Designing a minibinder against a DUF4252 domain-containing protein

A protein surface that mixes greasy and charged groups poses a problem of balance. Burying nonpolar side chains is favorable, but every charge or backbone amide taken out of water needs a new partner. The site considered here, on a DUF4252 domain-containing protein from Prevotellaceae, is such a surface: its strands and helices set valines and tyrosines among lysines and arginines.

The target sequence: MKPRFILSMLLMMVVTAASAQSANLKVSQVFNGKVVPMERMVVTKVKGRALSKYGLNYYRSARFVANRRERSQCIEAVEQDMRADKHTSSVQKRSEKRTSIAFKLKQQGDNNRYVSLVCTKEANNQYAITVIYMEGPVKSLSELNKLINK

The starting minibinder, 94 residues long: MNLLDWGHEITEIAAKNIDSDDPEGIVRKLIKVSKPQVEEFDDQVAQFITKKFVYVIIFKDNVLTILAFRKGKLVVEYDYDNDSGEESIEKIPQ

The two are predicted to dock like this:
């Protein structure tokens, strides 16, 4: 693959990720560097035909280490999105060392939207956080989990 | 490994090495987890960014390509053709 073609793909992936169907969600603040600056995050995007095995056509994650304030901001953004629709299905597990939240948003067109947060407390009052946003025709969290774990 | 497990693995590699100045070392770690997936992950692109570099991983036509960019300039390119078994890695002088 020629370097110029690859550079064009990179530019398109970076720009379109910021404007994805998640733009109106509070969780977009995390992906856009409003909670933790971009230089402290790893943002991973996956796009392509292999996602279709899982009933997905878009995957984006952000991974970072947060202090207490940044953790609270991240969890609040995710929880605001979860609470914005009373009909949203969700799964939550919370303990002193770990918070796990996953939910399906209200369907928008043919695509379902899913958000996942995992926050694990580490030494020195730091928190390892992964936030995932996914889109696709897969109908439920239960079905998505079955496809992932096959 | 499935695609989402692979996405997690490459993200962990990047997170553990977010401050690295050794893009070839990172690419070699990405090779270890990506090369076994070439047949399964056809037509797939992933990108991630560390503090100093952008990495792109491409699965297409039974070829794995991994690229590292510094400030928009290509500094490492890896190619592996799963049909022939040929592979190459190039560190591009700056």
């Amino acid at each position: 693959m020629k370097p110029r073609f690859i550079l064009s793909m990179l530019l398109m992936m970076v720009v379109t990720a910021a404007s994805a169907q998640s733009a109106n969600l509070k969780v977009s603040q995390v992906f856009n560097g409003k909670v933790v600056p971009m230089e402290r995050m790893v943002v991973t995007k996956v796009k392509g035909r292999a996602l279709s095995k899982y009933g997905l056509n878009y995957y984006r994650s952000a991974r970072f280490v947060a202090n207490r304030r940044e953790r609270s901001q991240c969890i609040e953004a995710v929880e605001q999105d979860m609470r914005a629709d009373k009909h949203t299905s969700s799964v939550q597990k919370r303990s002193e060392k770990r918070t796990s939240i996953a939910f399906k948003l209200k369907q928008q067109g043919d695509n379902n939207r899913y958000v996942s947060l995992v926050c694990t407390k580490e030494a020195n009052n730091q928190y390892a956080i992964t936030v995932i946003y996914m889109e696709g025709p897969v109908k439920s969290l239960s079905e998505l989990n079955k496809l992932i774990n096959k | 490994m499935n695609l989402l497990d692979w996405g997690h693995e490459i993200t962990e590699i990047a997170a553990k090495n977010i401050d690295s100045d050794d893009p070839e070392g990172i690419v070699r770690k990405l090779i270890k987890v990506s090369k076994p997936q070439v047949e399964e992950f056809d037509d797939q692109v992933a990108q991630f960014i560390t503090k100093k570099f952008v990495y792109v991983i491409i699965f297409k036509d039974n070829v794995l390509t991994i690229l590292a960019f510094r400030k928009g300039k290509l500094v490492v390119e890896y190619d592996y053709d799963n049909d022939s078994g040929e592979e190459s890695i190039e560190k591009i002088p700056q």

The binder lays its first helix across target residues including Val42, Tyr54, Tyr59 and Arg63, while its first strand pairs with the target backbone at Lys45 and Lys47. Each trial mutates the best binder so far, called the incumbent, and is judged against it. All structures and effects on binding described here come from computation, and none has been measured.

Trial 1. With E77K in place, predicted binding stays level. Position 77, on the binder's fourth strand, makes no lasting target contact as either glutamate or lysine, which probably explains why reversing its charge matters little. The starting design remains the incumbent.

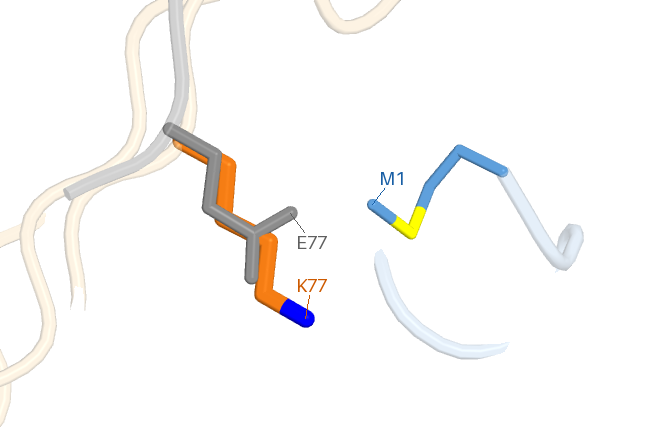
E77K is shown with target Met1, with the old side chain in gray, the new one in orange and the target in blue. In every panel, a dashed line is a polar contact in that particular model; the discussion ignores those that don't recur across predictions.

Trial 2. Predicted affinity after T11I is reduced. In the incumbent, Thr11 of the first helix rests against target Val42 and Arg63 and hydrogen-bonds to target Thr44. Isoleucine removes the hydroxyl and adds bulk. Either change could matter, but the mutant cannot be placed reliably on the target, so the cause is uncertain.

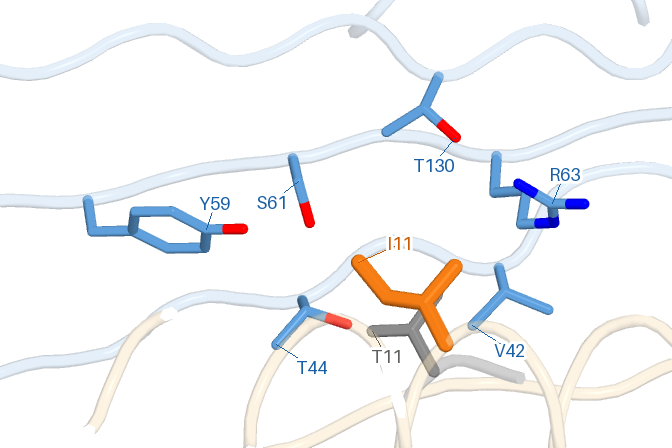
T11I is shown with target residues including Val42, Thr44 and Arg63.

Trial 3. With E12H introduced, computed affinity falls. Glu12, also on the binder's first helix, forms a salt bridge with target Arg63. A mostly neutral histidine would be a poor substitute in that pair, although this remains an inference because the mutant yields no trustworthy model of the complex.

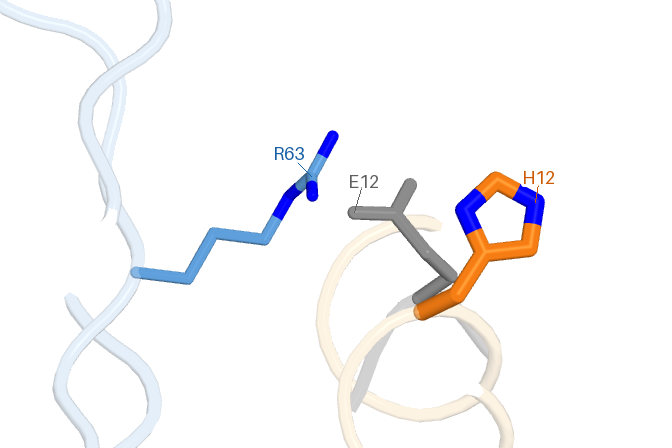
E12H is shown with target Arg63.

Trial 4. G7L is predicted to be strongly affinity-enhancing. Gly7 of the binder's first helix has no persistent target contact, whereas leucine reaches target Val46 and Tyr59. It likely fills a vacant nonpolar space, and it also favors a helix more than glycine does. Elsewhere, binder Ile49 gains a backbone hydrogen bond to target Val43, extending the strand pairing. This variant becomes the incumbent.

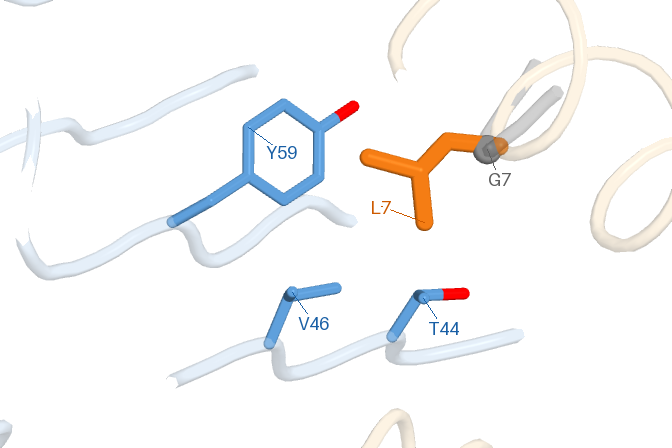
G7L is shown with target Thr44, Val46 and Tyr59.

Trial 5. The binder with T11W/I18K is predicted to underperform the incumbent. Tryptophan gives up the hydrogen bond to target Thr44 and lies against target Val42, Arg63 and Val65. In a binder loop, Lys18 loses the hold that isoleucine has on target Arg40 and Met41. The whole binder shifts, and its Leu3 loses contacts too. The large ring may force this movement, but the two mutations cannot be judged separately.

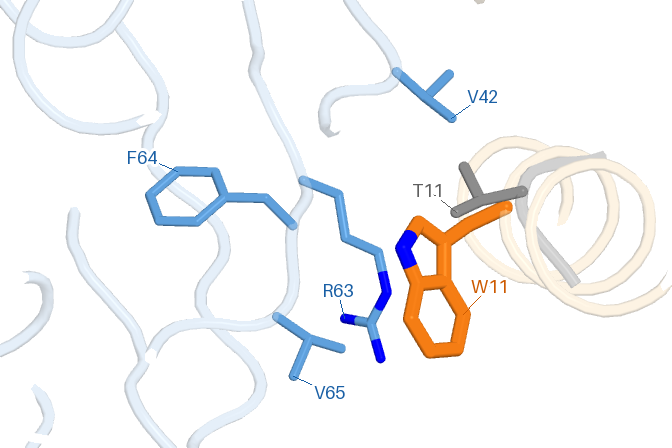
T11W is shown with target Val42, Arg63, Phe64 and Val65, with the old binder superimposed on the new pose.

Trial 6. With I18M in place, modelled binding falls. Methionine keeps the loop's contacts with target Arg40 and Met41 and adds target Glu39, while binder Gln44 loses a hydrogen bond to target Leu51. These contacts offer no clear explanation, though a flexible methionine may cost more to immobilize than a branched isoleucine.

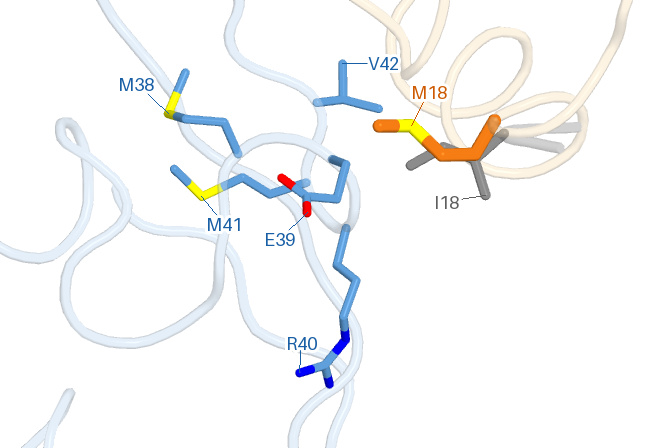
I18M is shown with the target segment from Met38 to Val42.

Trial 7. Expected affinity after L67E/L74I is essentially unchanged. The two leucines, on the binder's third and fourth strands, only graze target Ser8 and Phe5, respectively. Glu67 now hydrogen-bonds to that serine and Ile74 settles against that phenylalanine. The cost of taking a carboxylate partly out of water may offset these gains, and neither mutation is kept.

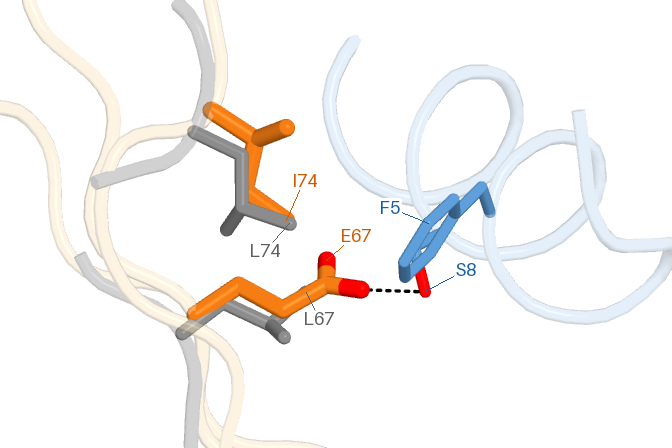
L67E/L74I is shown with target Phe5 and Ser8.

Trial 8. With F48Y introduced, predicted affinity drops. Either ring, projecting from the binder's first strand, lies against target Val42 and Thr44, and binder Gln44 again loses its bond to target Leu51. The ring's contacts do not explain the drop, but the added hydroxyl may lack a good partner.

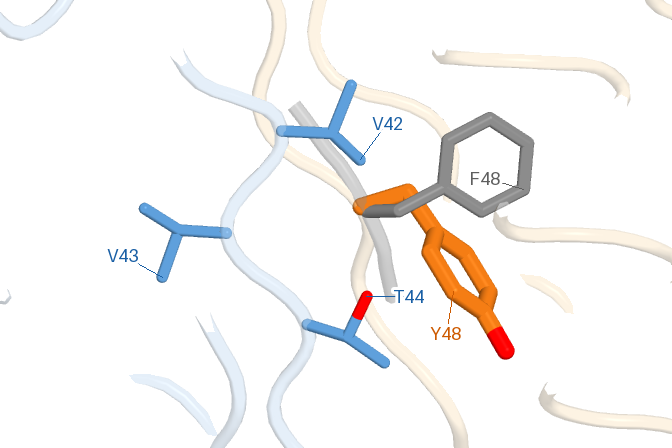
F48Y is shown with target Val42, Val43 and Thr44.

Trial 9. A14S is computed to be affinity-reducing. Both alanine and serine touch target Val42 from the binder's first helix, but a hydroxyl is presumably a poorer neighbor for valine's methyl groups. Contacts also rearrange farther away, where binder Glu40 loses its salt bridge to target Lys53. The incumbent still carries G7L alone.

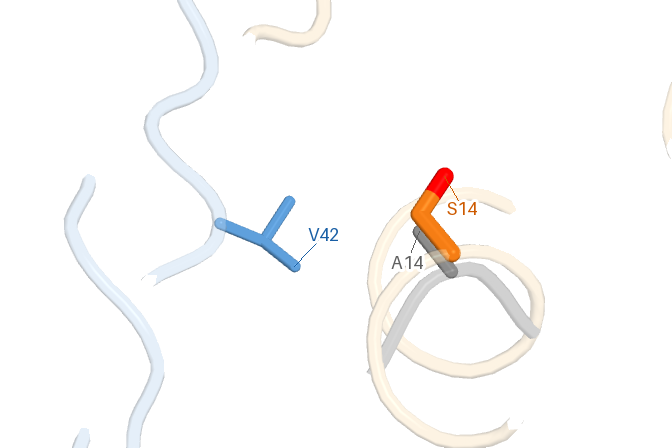
A14S is shown with target Val42.

Trial 10. The binder with L4F is predicted to outbind the incumbent by a wide margin. Near the start of the binder's first helix, Leu4 touches target Tyr59 and Ile148. Phenylalanine keeps both and adds target Tyr54 and Met134, suggesting that a broad ring fills this aromatic and aliphatic pocket more completely. The gain comes even though binder Thr11 loses its hydrogen bond to target Thr44, and L4F is carried forward.

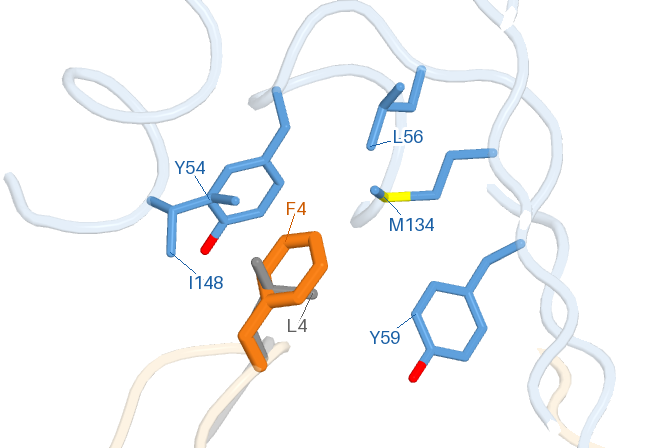
L4F is shown with target Tyr54, Leu56, Tyr59, Met134 and Ile148.

Trial 11. With A15L in place, computed binding stays level. Ala15 of the binder's first helix only brushes target Val42 and Arg63, while leucine makes firm contact with target Val42 and Phe64. Binder Ile18 loses its own contact with that valine, so one interaction may simply replace another. The incumbent is retained.

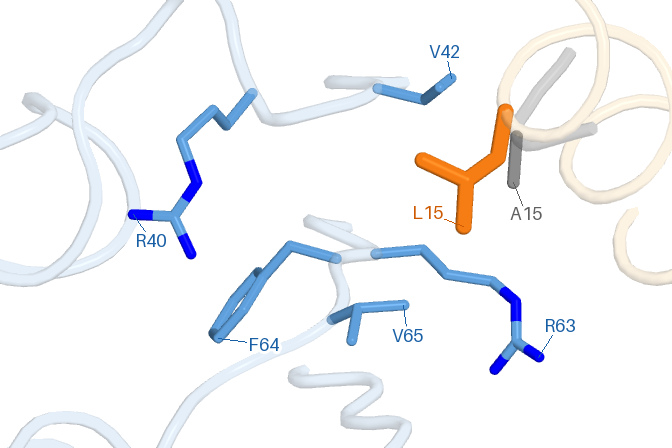
A15L is shown with target residues including Val42, Arg63 and Phe64.

Trial 12. Predicted affinity after Q44L is improved. Gln44, on the binder's first strand, hydrogen-bonds to the target backbone at Lys47, Ala50 and Leu51. Leucine surrenders those bonds and nestles against target Val46 and Ala50, while binder Asp43 gains a backbone hydrogen bond to that alanine. Because a glutamine bonds well to water too, nonpolar burial plausibly offers the greater net return. Q44L joins the incumbent.

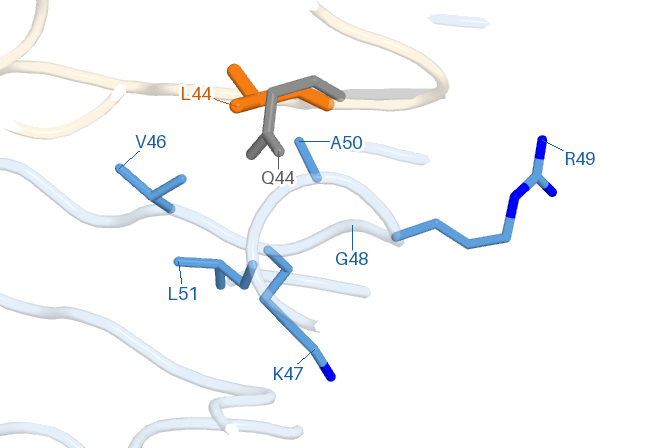
Q44L is shown with the target segment from Val46 to Leu51.

Trial 13. With T65V introduced, modelled affinity holds steady. The mutation exchanges a hydroxyl for a methyl on the binder's third strand. Neither residue consistently touches the target in this comparison, which fits the outcome, and threonine stays.

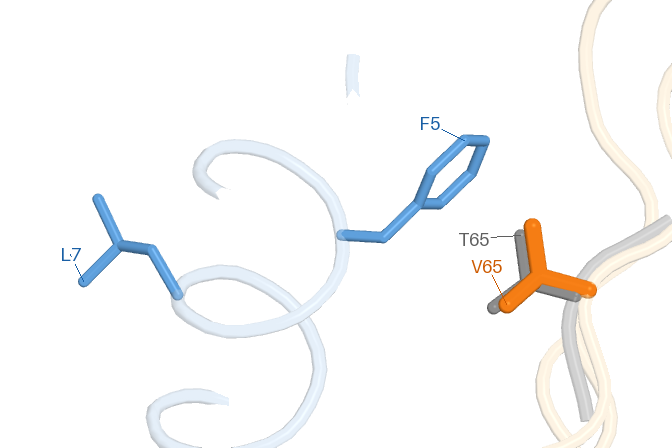
T65V is shown with target Phe5 and Leu7.

Trial 14. L3F is predicted to be affinity-reducing. Like leucine, phenylalanine at this first-helix position touches target Leu51 and Tyr54 and bonds to the tyrosine through its backbone. It also reaches target Val46, but binder Phe4 loses contact with target Leu56, and binder Asp43 loses its bond to target Ala50. The ring seems to fit at its neighbors' expense, and leucine is retained.

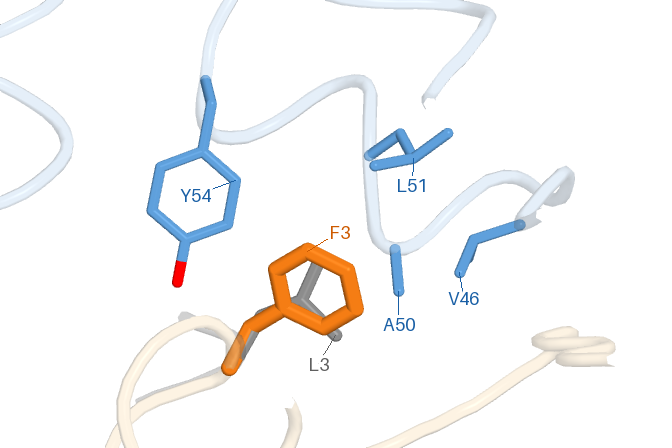
L3F is shown with target Val46, Ala50, Leu51 and Tyr54.

Trial 15. The binder with D79I is expected to match the incumbent. Asp79, on the binder's fourth strand, has no stable target partner, whereas isoleucine leans on target Arg4. The salt bridge from binder Glu40 to target Lys53 disappears, perhaps cancelling any benefit. The mutation is not kept.

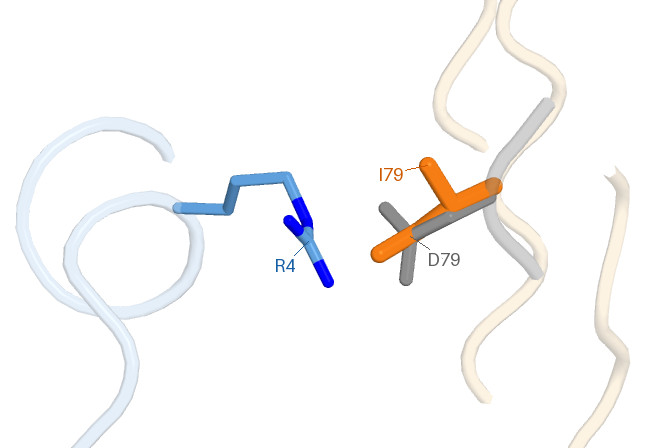
D79I is shown with target Arg4.

Trial 16. With A14L/A15L in place, predicted binding rises. On the binder's first helix, Leu14 offers target Val42 a larger nonpolar surface than alanine does, and Leu15 turns glancing contact into packing against target Val42, Arg63 and Phe64. Binder His8 gains hydrogen bonds to that arginine, while binder Ile18 lets go of target Arg40 and Met41. Since A15L alone is neutral in an earlier incumbent, the gain may come from Leu14 or from the two leucines cooperating. Both are kept.

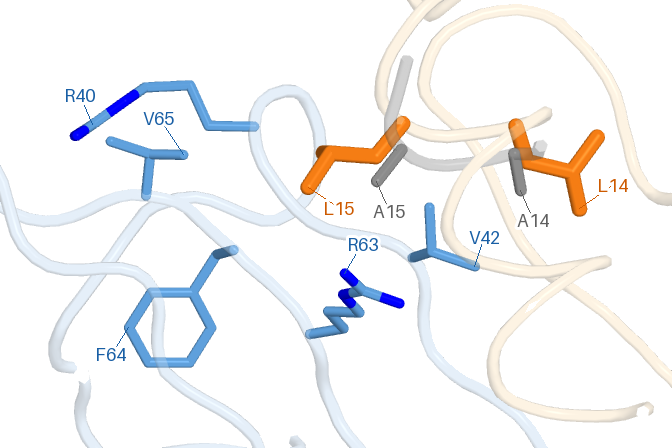
A14L/A15L is shown with target Arg40, Val42, Arg63, Phe64 and Val65.

The best design overall carries L4F/G7L/A14L/A15L/Q44L. Its interface is modelled with confidence, and it is predicted to bind far better than the starting design.

Its sequence: MNLFDWLHEITEILLKNIDSDDPEGIVRKLIKVSKPQVEEFDDLVAQFITKKFVYVIIFKDNVLTILAFRKGKLVVEYDYDNDSGEESIEKIPQ

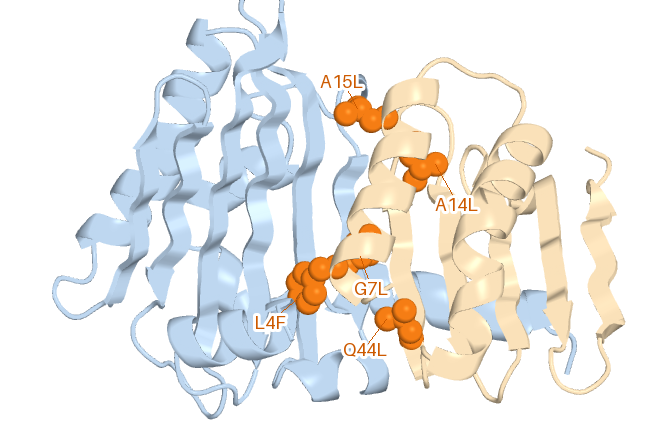
The final complex is shown with the target in pale blue, the binder in pale orange and the side chains that differ from the start as orange spheres.

What does this target want from a binder? Above all, the predictions favor filling the nonpolar surface around target Val46, Tyr54, Tyr59, Met134 and Ile148, using phenylalanine at binder position 4 and leucine at 7. Smaller predicted gains come from leucine at 44, against target Val46 and Ala50, and from paired leucines at 14 and 15 over target Val42. This packing sits within a polar framework: the binder's first strand pairs with the target backbone, and binder His8, Thr11 and Glu12 all engage target Arg63, with a small polar residue favored at 11 and an acid at 12.

The predictions argue against adding a hydroxyl at binder position 14 or 48, enlarging the residue at 3 or 11, or exchanging isoleucine at 18 for a long flexible chain. The mutations tried on the binder's third and fourth strands make little predicted difference, even when they add a contact, so the side chains to fit most carefully are those of its first helix and first strand.